# Side-chain changes in a minibinder against dephospho-CoA kinase

A leucine on a short, charge-rich helix was the most distinctive residue of the target site, its hydrocarbon side chain set among glutamates and lysines. The target was dephospho-CoA kinase from Alphaproteobacteria, the enzyme that completes coenzyme A biosynthesis, and the starting design was a helical minibinder of 77 residues. Every structure and binding effect described here was predicted by computation, not measured.

Target sequence: MIIVGLTGSVGTGKTEISKYLTRNKISVFESDKHVRKIHDKKTIQEKLFKAFPEAISEKKINRRTLAEIVFNDQNKLNKLENIIHTELNKVQKKWIKKKLTERKKIVVLDVPLLFEKDNLEKYDLKILLTCSRNVQRIRVIKRKDWDVKRYDLTVSKQMSELEKKVLADKIIHTDRGKRYALSEINTVLCELKYKKHRLTSSIIKEFN

Starting binder sequence: MKNVKDMSPKEIAEAVIIIAKEALAILESGKSKENKKKIKRKKKVLKKLLKKIKDHENDEEYLKEALELVEKFEKQA

The predicted pose of the binder on its target:
Amino acid sequence: MIIVGLTGSVGTGKTEISKYLTRNKISVFESDKHVRKIHDKKTIQEKLFKAFPEAISEKKINRRTLAEIVFNDQNKLNKLENIIHTELNKVQKKWIKKKLTERKKIVVLDVPLLFEKDNLEKYDLKILLTCSRNVQRIRVIKRKDWDVKRYDLTVSKQMSELEKKVLADKIIHTDRGKRYALSEINTVLCELKYKKHRLTSSIIKEFN
Amino acid sequence: MKNVKDMSPKEIAEAVIIIAKEALAILESGKSKENKKKIKRKKKVLKKLLKKIKDHENDEEYLKEALELVEKFEKQA
């Protein structure tokens, strides 16, 4: 089974690419969707209550208060990330094992901050979605609760585009029209049909 | 924009210079947990670029500045 890592900054059109892959019957692990589900788990809520009692409002974790707490404290941010990512890793490993049992040929892991934080040995191919800063900024500031200041802060916390391009196996430009980006995805999918598969044990080993 | 596979040895050397200068600037700004993470990532990128230079039979002359900056970074890191 070929495992593809897909990543891109906010506003690079990752959602449209994921929709296209799903329409073409490619299994996609959408990390952000799984993270939202993880936050709602009773066992995770109990861990968050214990770790961040100051974020409790009306017997629930207040997401806004939690964000403020961790924004200014790297140790608290690391604590939150460890709780969520420990569970995310378990969910992802189970999902990978299921796709191996189903004999899927190609799967895509949609991972924010793939190059910054993930184990790159998981992937047979790493795809970076990119667009110009101007196009990205325009797309993002139109979203609810986004402005120029939030965009600039988000981008400043990420690895540079040069560094990501060095680590990526494929770069897909999403600011050259939707048809162009989809054509590039199709080319990548065709190339992957001929790629040599890793052993199942070698795949599972990287998902710890 | 080019994949690293399609970069010329000169383009690889220019990328090494940029990343090494950024890494040195982070070291001068002080030691923090955030800066240590940034330096670790810079090391990973530089390792990949330098490996690609070794995969090419090229004249080393235009690589000299890049290699000197990496050596300076490794001594300070």
């Amino acid at each position: 089974m070929i495992i593809v890592g897909l990543t891109g900054s906010v506003g690079t059109g990752k959602t449209e690419i994921s929709k296209y892959l799903t329409r073409n019957k490619i299994s996609v692990f959408e990390s952000d969707k799984h993270v939202r589900k993880i936050h709602d788990k009773k066992t995770i809520q109990e861990k968050l209550f214990k770790a961040f009692p100051e974020a409790i409002s009306e017997k629930k974790i207040n997401r806004r208060t939690l964000a403020e707490i961790v924004f200014n404290d790297q140790n608290k941010l690391n604590k939150l990330e460890n709780i969520i990512h420990t569970e995310l890793n378990k969910v992802q490993k189970k999902w990978i094992k299921k796709k191996l049992t189903e004999r899927k040929k190609i799967v895509v892991l949609d991972v924010p901050l793939l190059f910054e934080k993930d184990n790159l040995e998981k992937y047979d191919l790493k795809i970076l979605l990119t667009c110009s800063r101007n196009v990205q900024r325009i797309r993002v500031i139109k979203r609810k609760d986004w402005d120029v200041k939030r965009y600039d802060l988000t981008v400043s916390k990420q690895m540079s585009e040069l560094e990501k391009k060095v680590l990526a196996d494929k770069i897909i430009h999403t600011d050259r029209g939707k048809r162009y980006a989809l054509s590039e995805i199709n080319t990548v999918l065709c190339e992957l049909k001929y790629k040599k598969h890793r052993l199942t044990s070698s795949i599972i080993k990287e998902f710890n | 924009m080019k994949n690293v596979k399609d970069m010329s040895p000169k383009e690889i050397a220019e990328a090494v210079i940029i990343i090494a200068k950024e890494a040195l600037a982070i070291l001068e700004s002080g030691k923090s947990k955030e800066n240590k993470k940034k330096i670790k990532r810079k090391k990973k990128v530089l390792k990949k670029l330098l490996k690609k230079i070794k995969d090419h039979e090229n004249d080393e002359e235009y690589l000299k500045e890049a290699l000197e900056l990496v050596e300076k970074f490794e001594k300070q890191a």

In the starting model, the binder's N-terminal loop and first two helices lay against the target helix carrying that leucine, L162, together with E163, K165, V166 and L167. Each mutant was made from the running best and compared with it. All changes were in the binder, and all residues numbered above 100 belong to the target.

## 1. Mutant A15V

A15, in the binder's first helix, only grazed the target's L162. Changing it to valine within this binding region was predicted to favor binding, and A15V was carried forward.

V15 rested against L162, and the binder's M1 gained contact with V166. Elsewhere, I18 lost contact with L162, while I19 and E22 no longer lay against or near E163. The added methyl groups probably filled space beside the target leucine that alanine had left open.

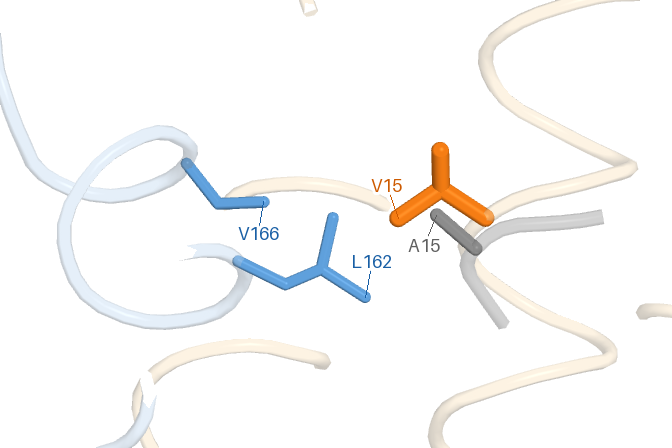
A15V is shown with target L162 and V166, with the old side chain in gray, the new one in orange and target residues in blue. Here and below, any dashes link polar atoms that lie close in one sampled model; only those that persist from model to model count as bonds in the text.

## 2. Mutant K38H

K38, in the second helix, had no persistent contact with the target. Judged against the running best, the K38H mutant's predicted hold was firmer, and the change was retained.

H38 lightly touched the target's S156, K157 and Q158, and the binder's E22 returned to the vicinity of the similarly charged E163. A compact, mostly neutral ring may have suited the neighborhood of K157 better than another positive charge, although such light contacts offered only a partial explanation.

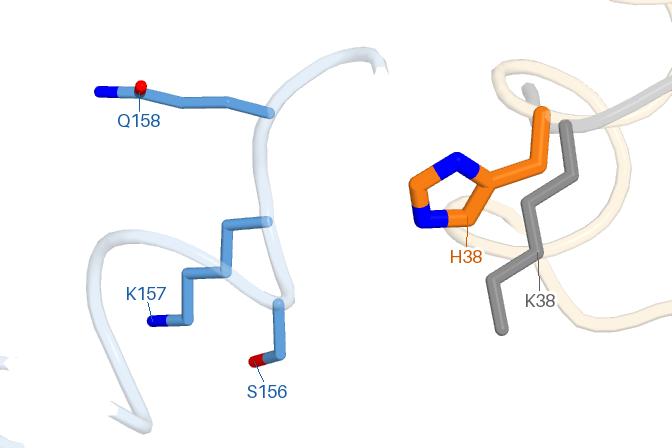
K38H is shown with target S156, K157 and Q158.

## 3. Mutant N3G/I18F

This mutant combined N3G in the N-terminal loop with I18F in the first helix. In the running best, N3 formed a hydrogen bond to the backbone of target D169, and I18 again leaned on L162. The pair was dropped, as it was predicted to bind far worse.

F18 still met L162, but G3 lost the hydrogen bond and merely brushed I171. The binder also lost the contact of M1 with V166 and a hydrogen bond from R41 to the K157 backbone, and E22 moved away from E163. Glycine may have loosened the loop, or phenylalanine may have crowded the leucine; neither change was tested alone.

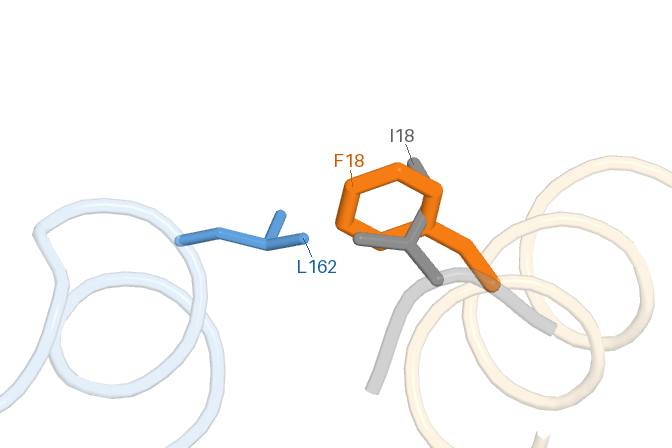
I18F is shown with target L162.

## 4. Mutant V45A

V45, in the second helix, sat against the target's E163, V166 and L167. Alanine at this position was predicted to disfavor binding, so valine stayed.

A45 kept contact with E163 and V166 but no longer reached L167. Losing that nonpolar contact was a plausible cost, at least with the rest of the interface as it then stood.

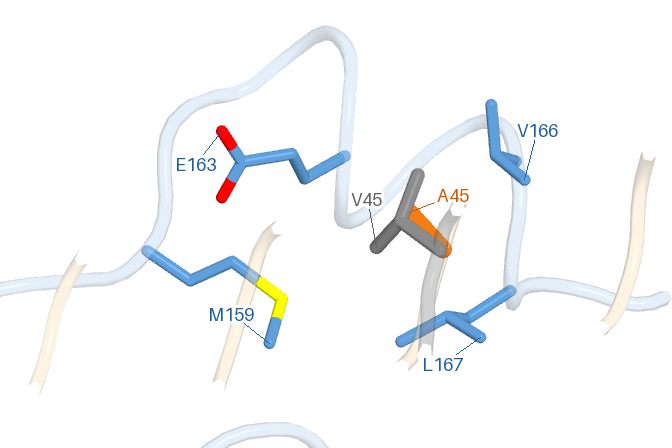
V45A is shown with target M159, E163, V166 and L167.

## 5. Mutant S8T

S8, in the loop before the first helix, made no lasting contact with the target. The modelled hold of the S8T mutant was neither firmer nor looser than that of the running best, and serine was kept.

T8 also stayed clear of the target. The change preserved a hydroxyl and added a methyl group that apparently had nothing on the target to engage.

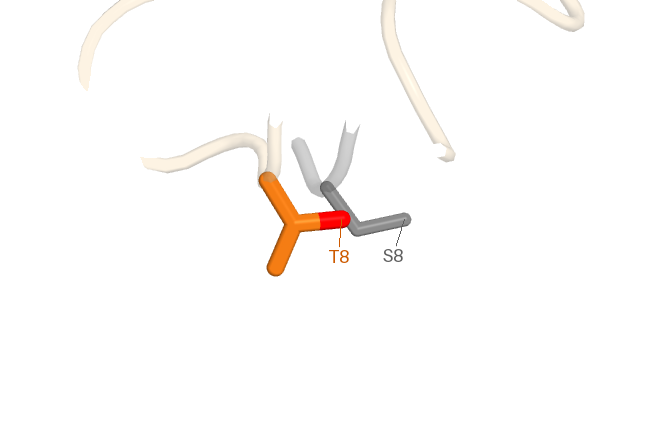
S8T is shown, with no target residue near enough to be drawn.

## 6. Mutant M1Q

M1, the binder's first residue, lay across the target's L162, K165 and V166. The M1Q mutant was discarded because its predicted binding was much weaker.

Q1 found no stable contact, and the binder adopted a different pose. Glutamine approaches methionine in length but ends in a polar amide, a poor partner for leucine, valine and the hydrocarbon stem of lysine. Methionine's fit to that surface may have helped to set the whole binder's orientation.

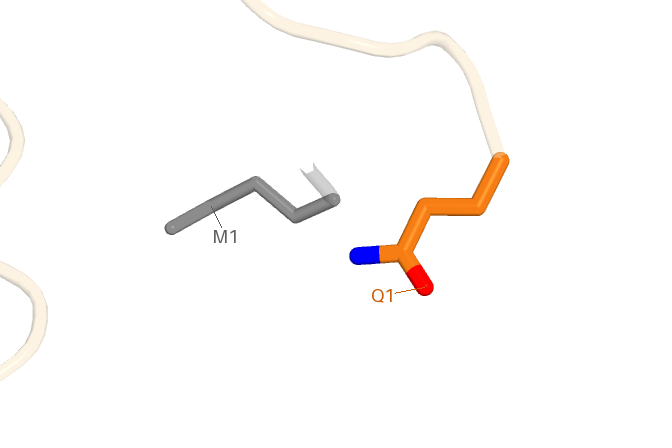
M1Q is shown with the old binder laid onto the new pose and no target residue near enough to be drawn.

## 7. Mutant I19V

I19, in the first helix, pressed against the target's L162. Shortening it to valine was predicted to disfavor binding strongly, and the change was not adopted.

V19 scarcely reached L162. The binder's R41 lost its hydrogen bond to the K157 backbone, and E22 drew away from E163. Because valine is just as branched and nearly as nonpolar, the large effect suggested that isoleucine's extra reach mattered here.

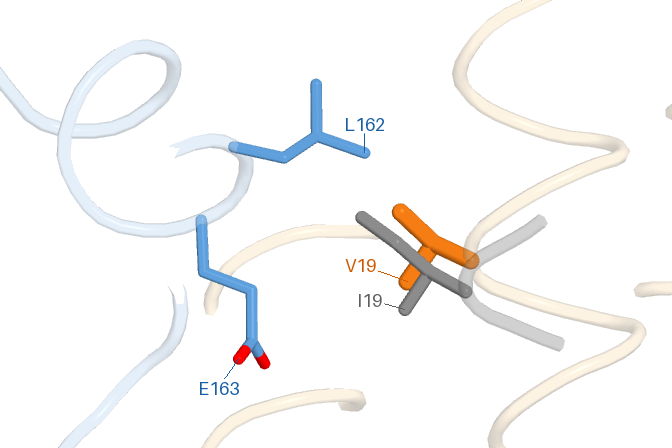
I19V is shown with target L162 and E163.

## 8. Mutant E34D

E34, in the second helix, made only glancing contact with the target's K157. Against the running best, E34D left the computed hold essentially unchanged, and glutamate remained.

D34 touched K157 just as lightly. Both residues placed a negative charge near the target lysine, and at this edge of the interface their difference in length seemed unimportant.

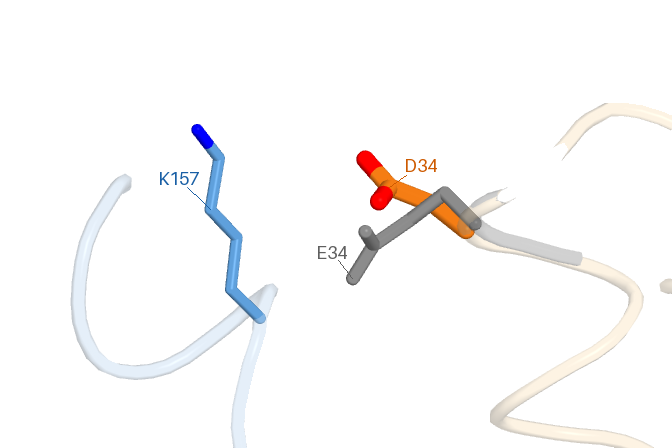
E34D is shown with target K157.

## 9. Mutant V45L

Position 45, where valine met the target's E163, V166 and L167, was next changed to leucine. The V45L mutant was dropped, with far poorer binding predicted.

L45 touched the same target residues, but contacts elsewhere disappeared: binder M1 with V166, K44 with L167, and the hydrogen bond from R41 to the K157 backbone. The larger side chain probably propped the two helices apart. Together with V45A, this suggested a confined space in which excess bulk cost more than a gap.

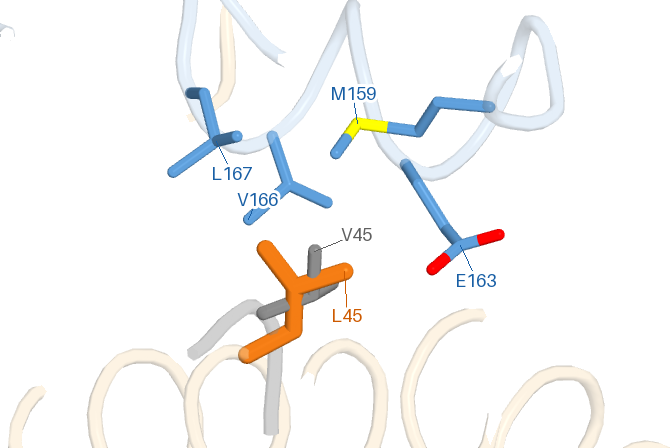
V45L is shown with target M159, E163, V166 and L167.

## 10. Mutant E34Y

E34, with its light touch on the target's K157, was changed to tyrosine. This change at the rim of the binding region was predicted to disfavor binding and was set aside.

Y34 had no consistent contact with the target. Since aspartate had been tolerated, the loss of negative charge near K157 was a possible cause, though the original contact was too faint to settle the matter.

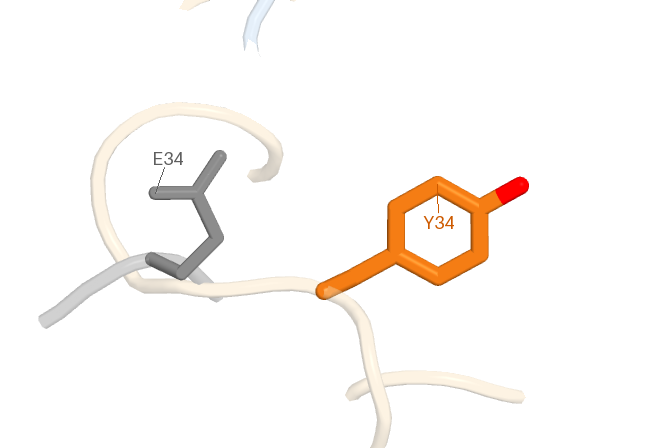
E34Y is shown with the old binder laid onto the new pose and no target residue near enough to be drawn.

## 11. Mutant V15W

V15, in contact with the target's L162 since mutant 1, was replaced by tryptophan. Compared with the running best, the mutant's predicted hold was much looser, and valine was retained.

W15 still lay against L162, but the pose shifted. The binder's M1 left V166, R41 lost its hydrogen bond to the K157 backbone, and K5 moved away from the like charge of K170. The space that accepted the step from alanine to valine was probably too small for an indole ring.

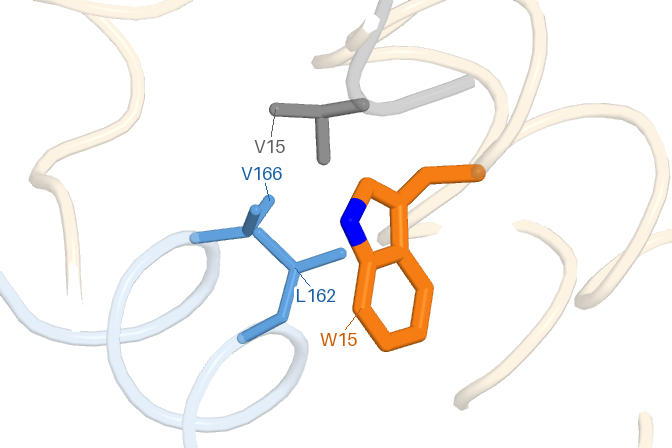
V15W is shown with target L162 and V166.

## 12. Mutant I19K

I19, another binder residue resting on L162, was changed to lysine. This mutant was rejected, as it was expected to bind far less well.

The binder could not be placed on the target with confidence, so no new contacts could be assigned. Lysine might have seemed a partner for nearby E163, but it put a charge where a branched hydrocarbon had covered the target leucine. With I19V, the result suggested that position 19 needed both nonpolar character and sufficient size.

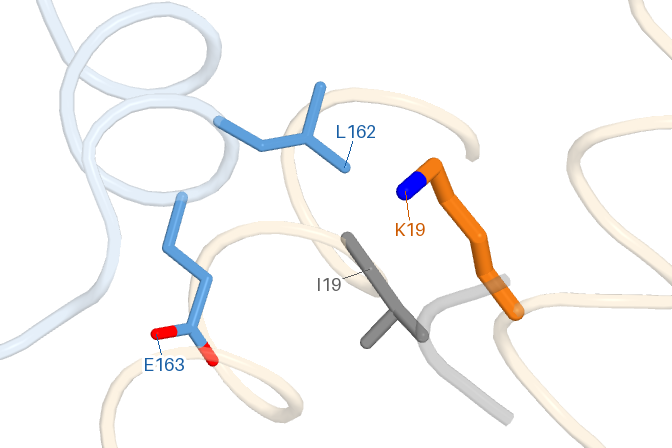
I19K is shown with target L162 and E163, with the mutant laid onto the earlier design's pose.

## 13. Mutant M1L

M1, spanning the target's L162, K165 and V166, was changed to leucine. M1L was predicted to disfavor binding heavily, and methionine stayed in place.

Like glutamine before it, L1 held no stable contact, and the binder took up a different pose. Nonpolar character alone therefore appeared insufficient. Methionine is at once nonpolar, unbranched and flexible, and each replacement lacked part of that combination.

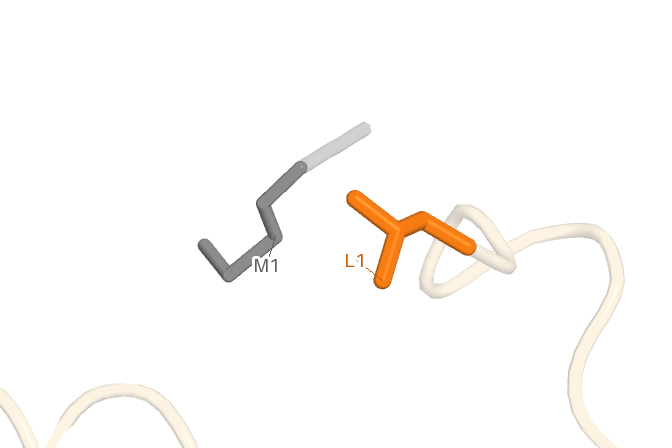
M1L is shown with the old binder laid onto the new pose and no target residue near enough to be drawn.

## 14. Mutant N3D

N3, hydrogen-bonded to the backbone of target D169, was changed to aspartate. The mutant's computed hold was looser than that of the running best, and the change was not kept.

D3 formed a salt bridge with the target's K165 and a hydrogen bond to H173. However, the pose shifted, M1 lost contact with K165 and V166, and K5 moved away from K170. The new polar interactions apparently did not repay the displacement of M1, consistent with the sensitivity already seen at that position.

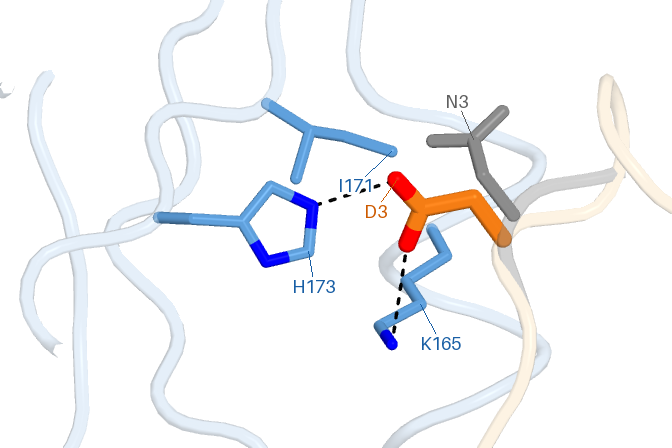
N3D is shown with target K165, I171 and H173, with the old binder laid onto the new pose.

## 15. Mutant R41W

R41, in the second helix, lay against the target's E116 and M159 and formed a hydrogen bond to the K157 backbone. The R41W mutant was predicted to bind better and became the running best.

W41 gave up that hydrogen bond for one to the backbone of E116, and it spread across E116, K157, Q158 and M159. This loop-lined part of the site seemed to have room for a broad ring. The indole probably helped by covering more surface while still offering an NH donor.

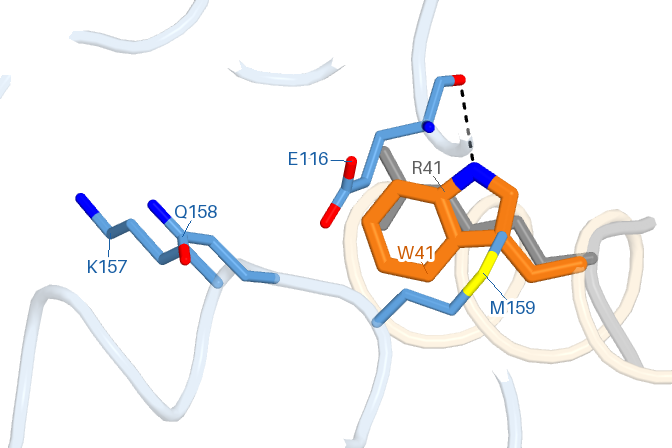
R41W is shown with target E116, K157, Q158 and M159.

## 16. Mutant N3V/L63V

N3V was combined with L63V. N3 still bonded to the backbone of target D169, whereas L63, in the third helix, had no regular contact with the target. Together the changes were predicted to favor binding, and both were carried forward.

V3 exchanged the hydrogen bond for close contact with D169, K170 and I171, where a target loop runs into a strand. V63 remained off the interface, and the binder's E22 moved away from the like charge of E163. The new contacts made V3 the likelier contributor, but an effect of V63 through the binder's fold could not be excluded.

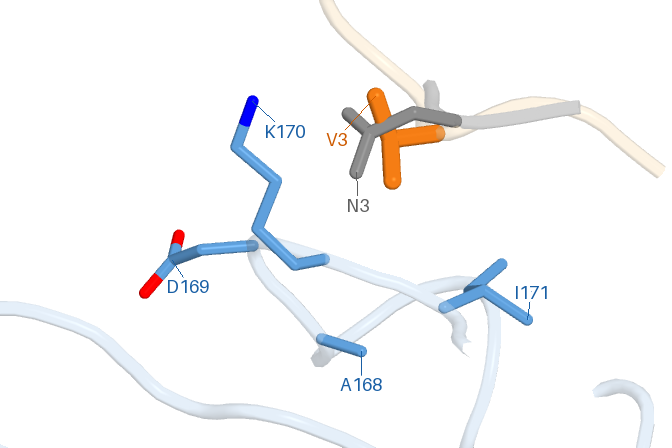
N3V is shown with target A168, D169, K170 and I171.

## 17. Mutant V45A

V45, still against the target's E163, V166 and L167, was again changed to alanine, now in a binder carrying W41, V3 and V63. Judged against this running best, the predicted hold was neither firmer nor looser, and valine was kept.

A45 again fell short of L167. This time the binder's K48 gained a hydrogen bond to the A168 backbone, while E22 returned near E163. The new bond or the intervening changes may have offset the loss seen in mutant 4, so the cost of alanine appeared to depend on context.

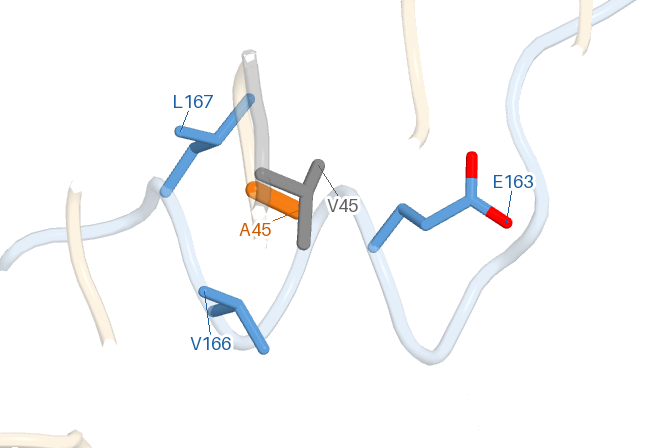
V45A is shown with target E163, V166 and L167.

## Final design

The best design overall was mutant 16, which carried N3V, A15V, K38H, R41W and L63V. It was predicted to bind far better than the starting design, and its interface was modelled with confidence.

Final binder sequence: MKVVKDMSPKEIAEVVIIIAKEALAILESGKSKENKKHIKWKKKVLKKLLKKIKDHENDEEYVKEALELVEKFEKQA

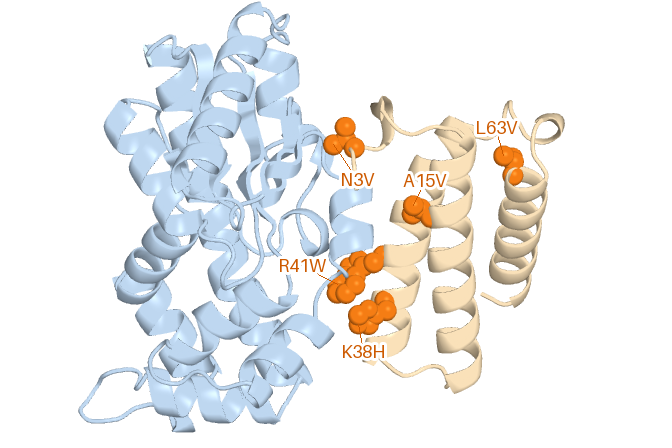
The final complex is shown with the target in pale blue, the binder in pale orange and the side chains that differ from the start as orange spheres.

## What the predictions favored

The predictions favored closely fitted nonpolar side chains around the target's L162, V166 and L167. Binder M1, V15, I18 and I19 surrounded L162, while M1, V4, V45 and L49 covered V166. Methionine was preferred at position 1, valine at 15 and isoleucine at 19. Position 45 called for a small side chain, with valine the most dependable.

At the flanks, the models favored tryptophan at 41 against E116 and K157 to M159, and histidine at 38, which in the final design bonded to the S156 backbone. Valine at 3 fitted along D169 to I171, although it was tested only alongside L63V. Either acidic residue served at 34. Lysines that were never varied completed the interface: K42 formed a salt bridge with E163, K44 bonded to the F115 backbone and touched L120 and L167, and K48 bonded to the backbone of V166 and L167.

The predictions argued against excess bulk at 15 or 45, a shorter or charged residue at 19, tyrosine at 34, glutamine or leucine at 1, and a new salt bridge gained at the price of displacing M1.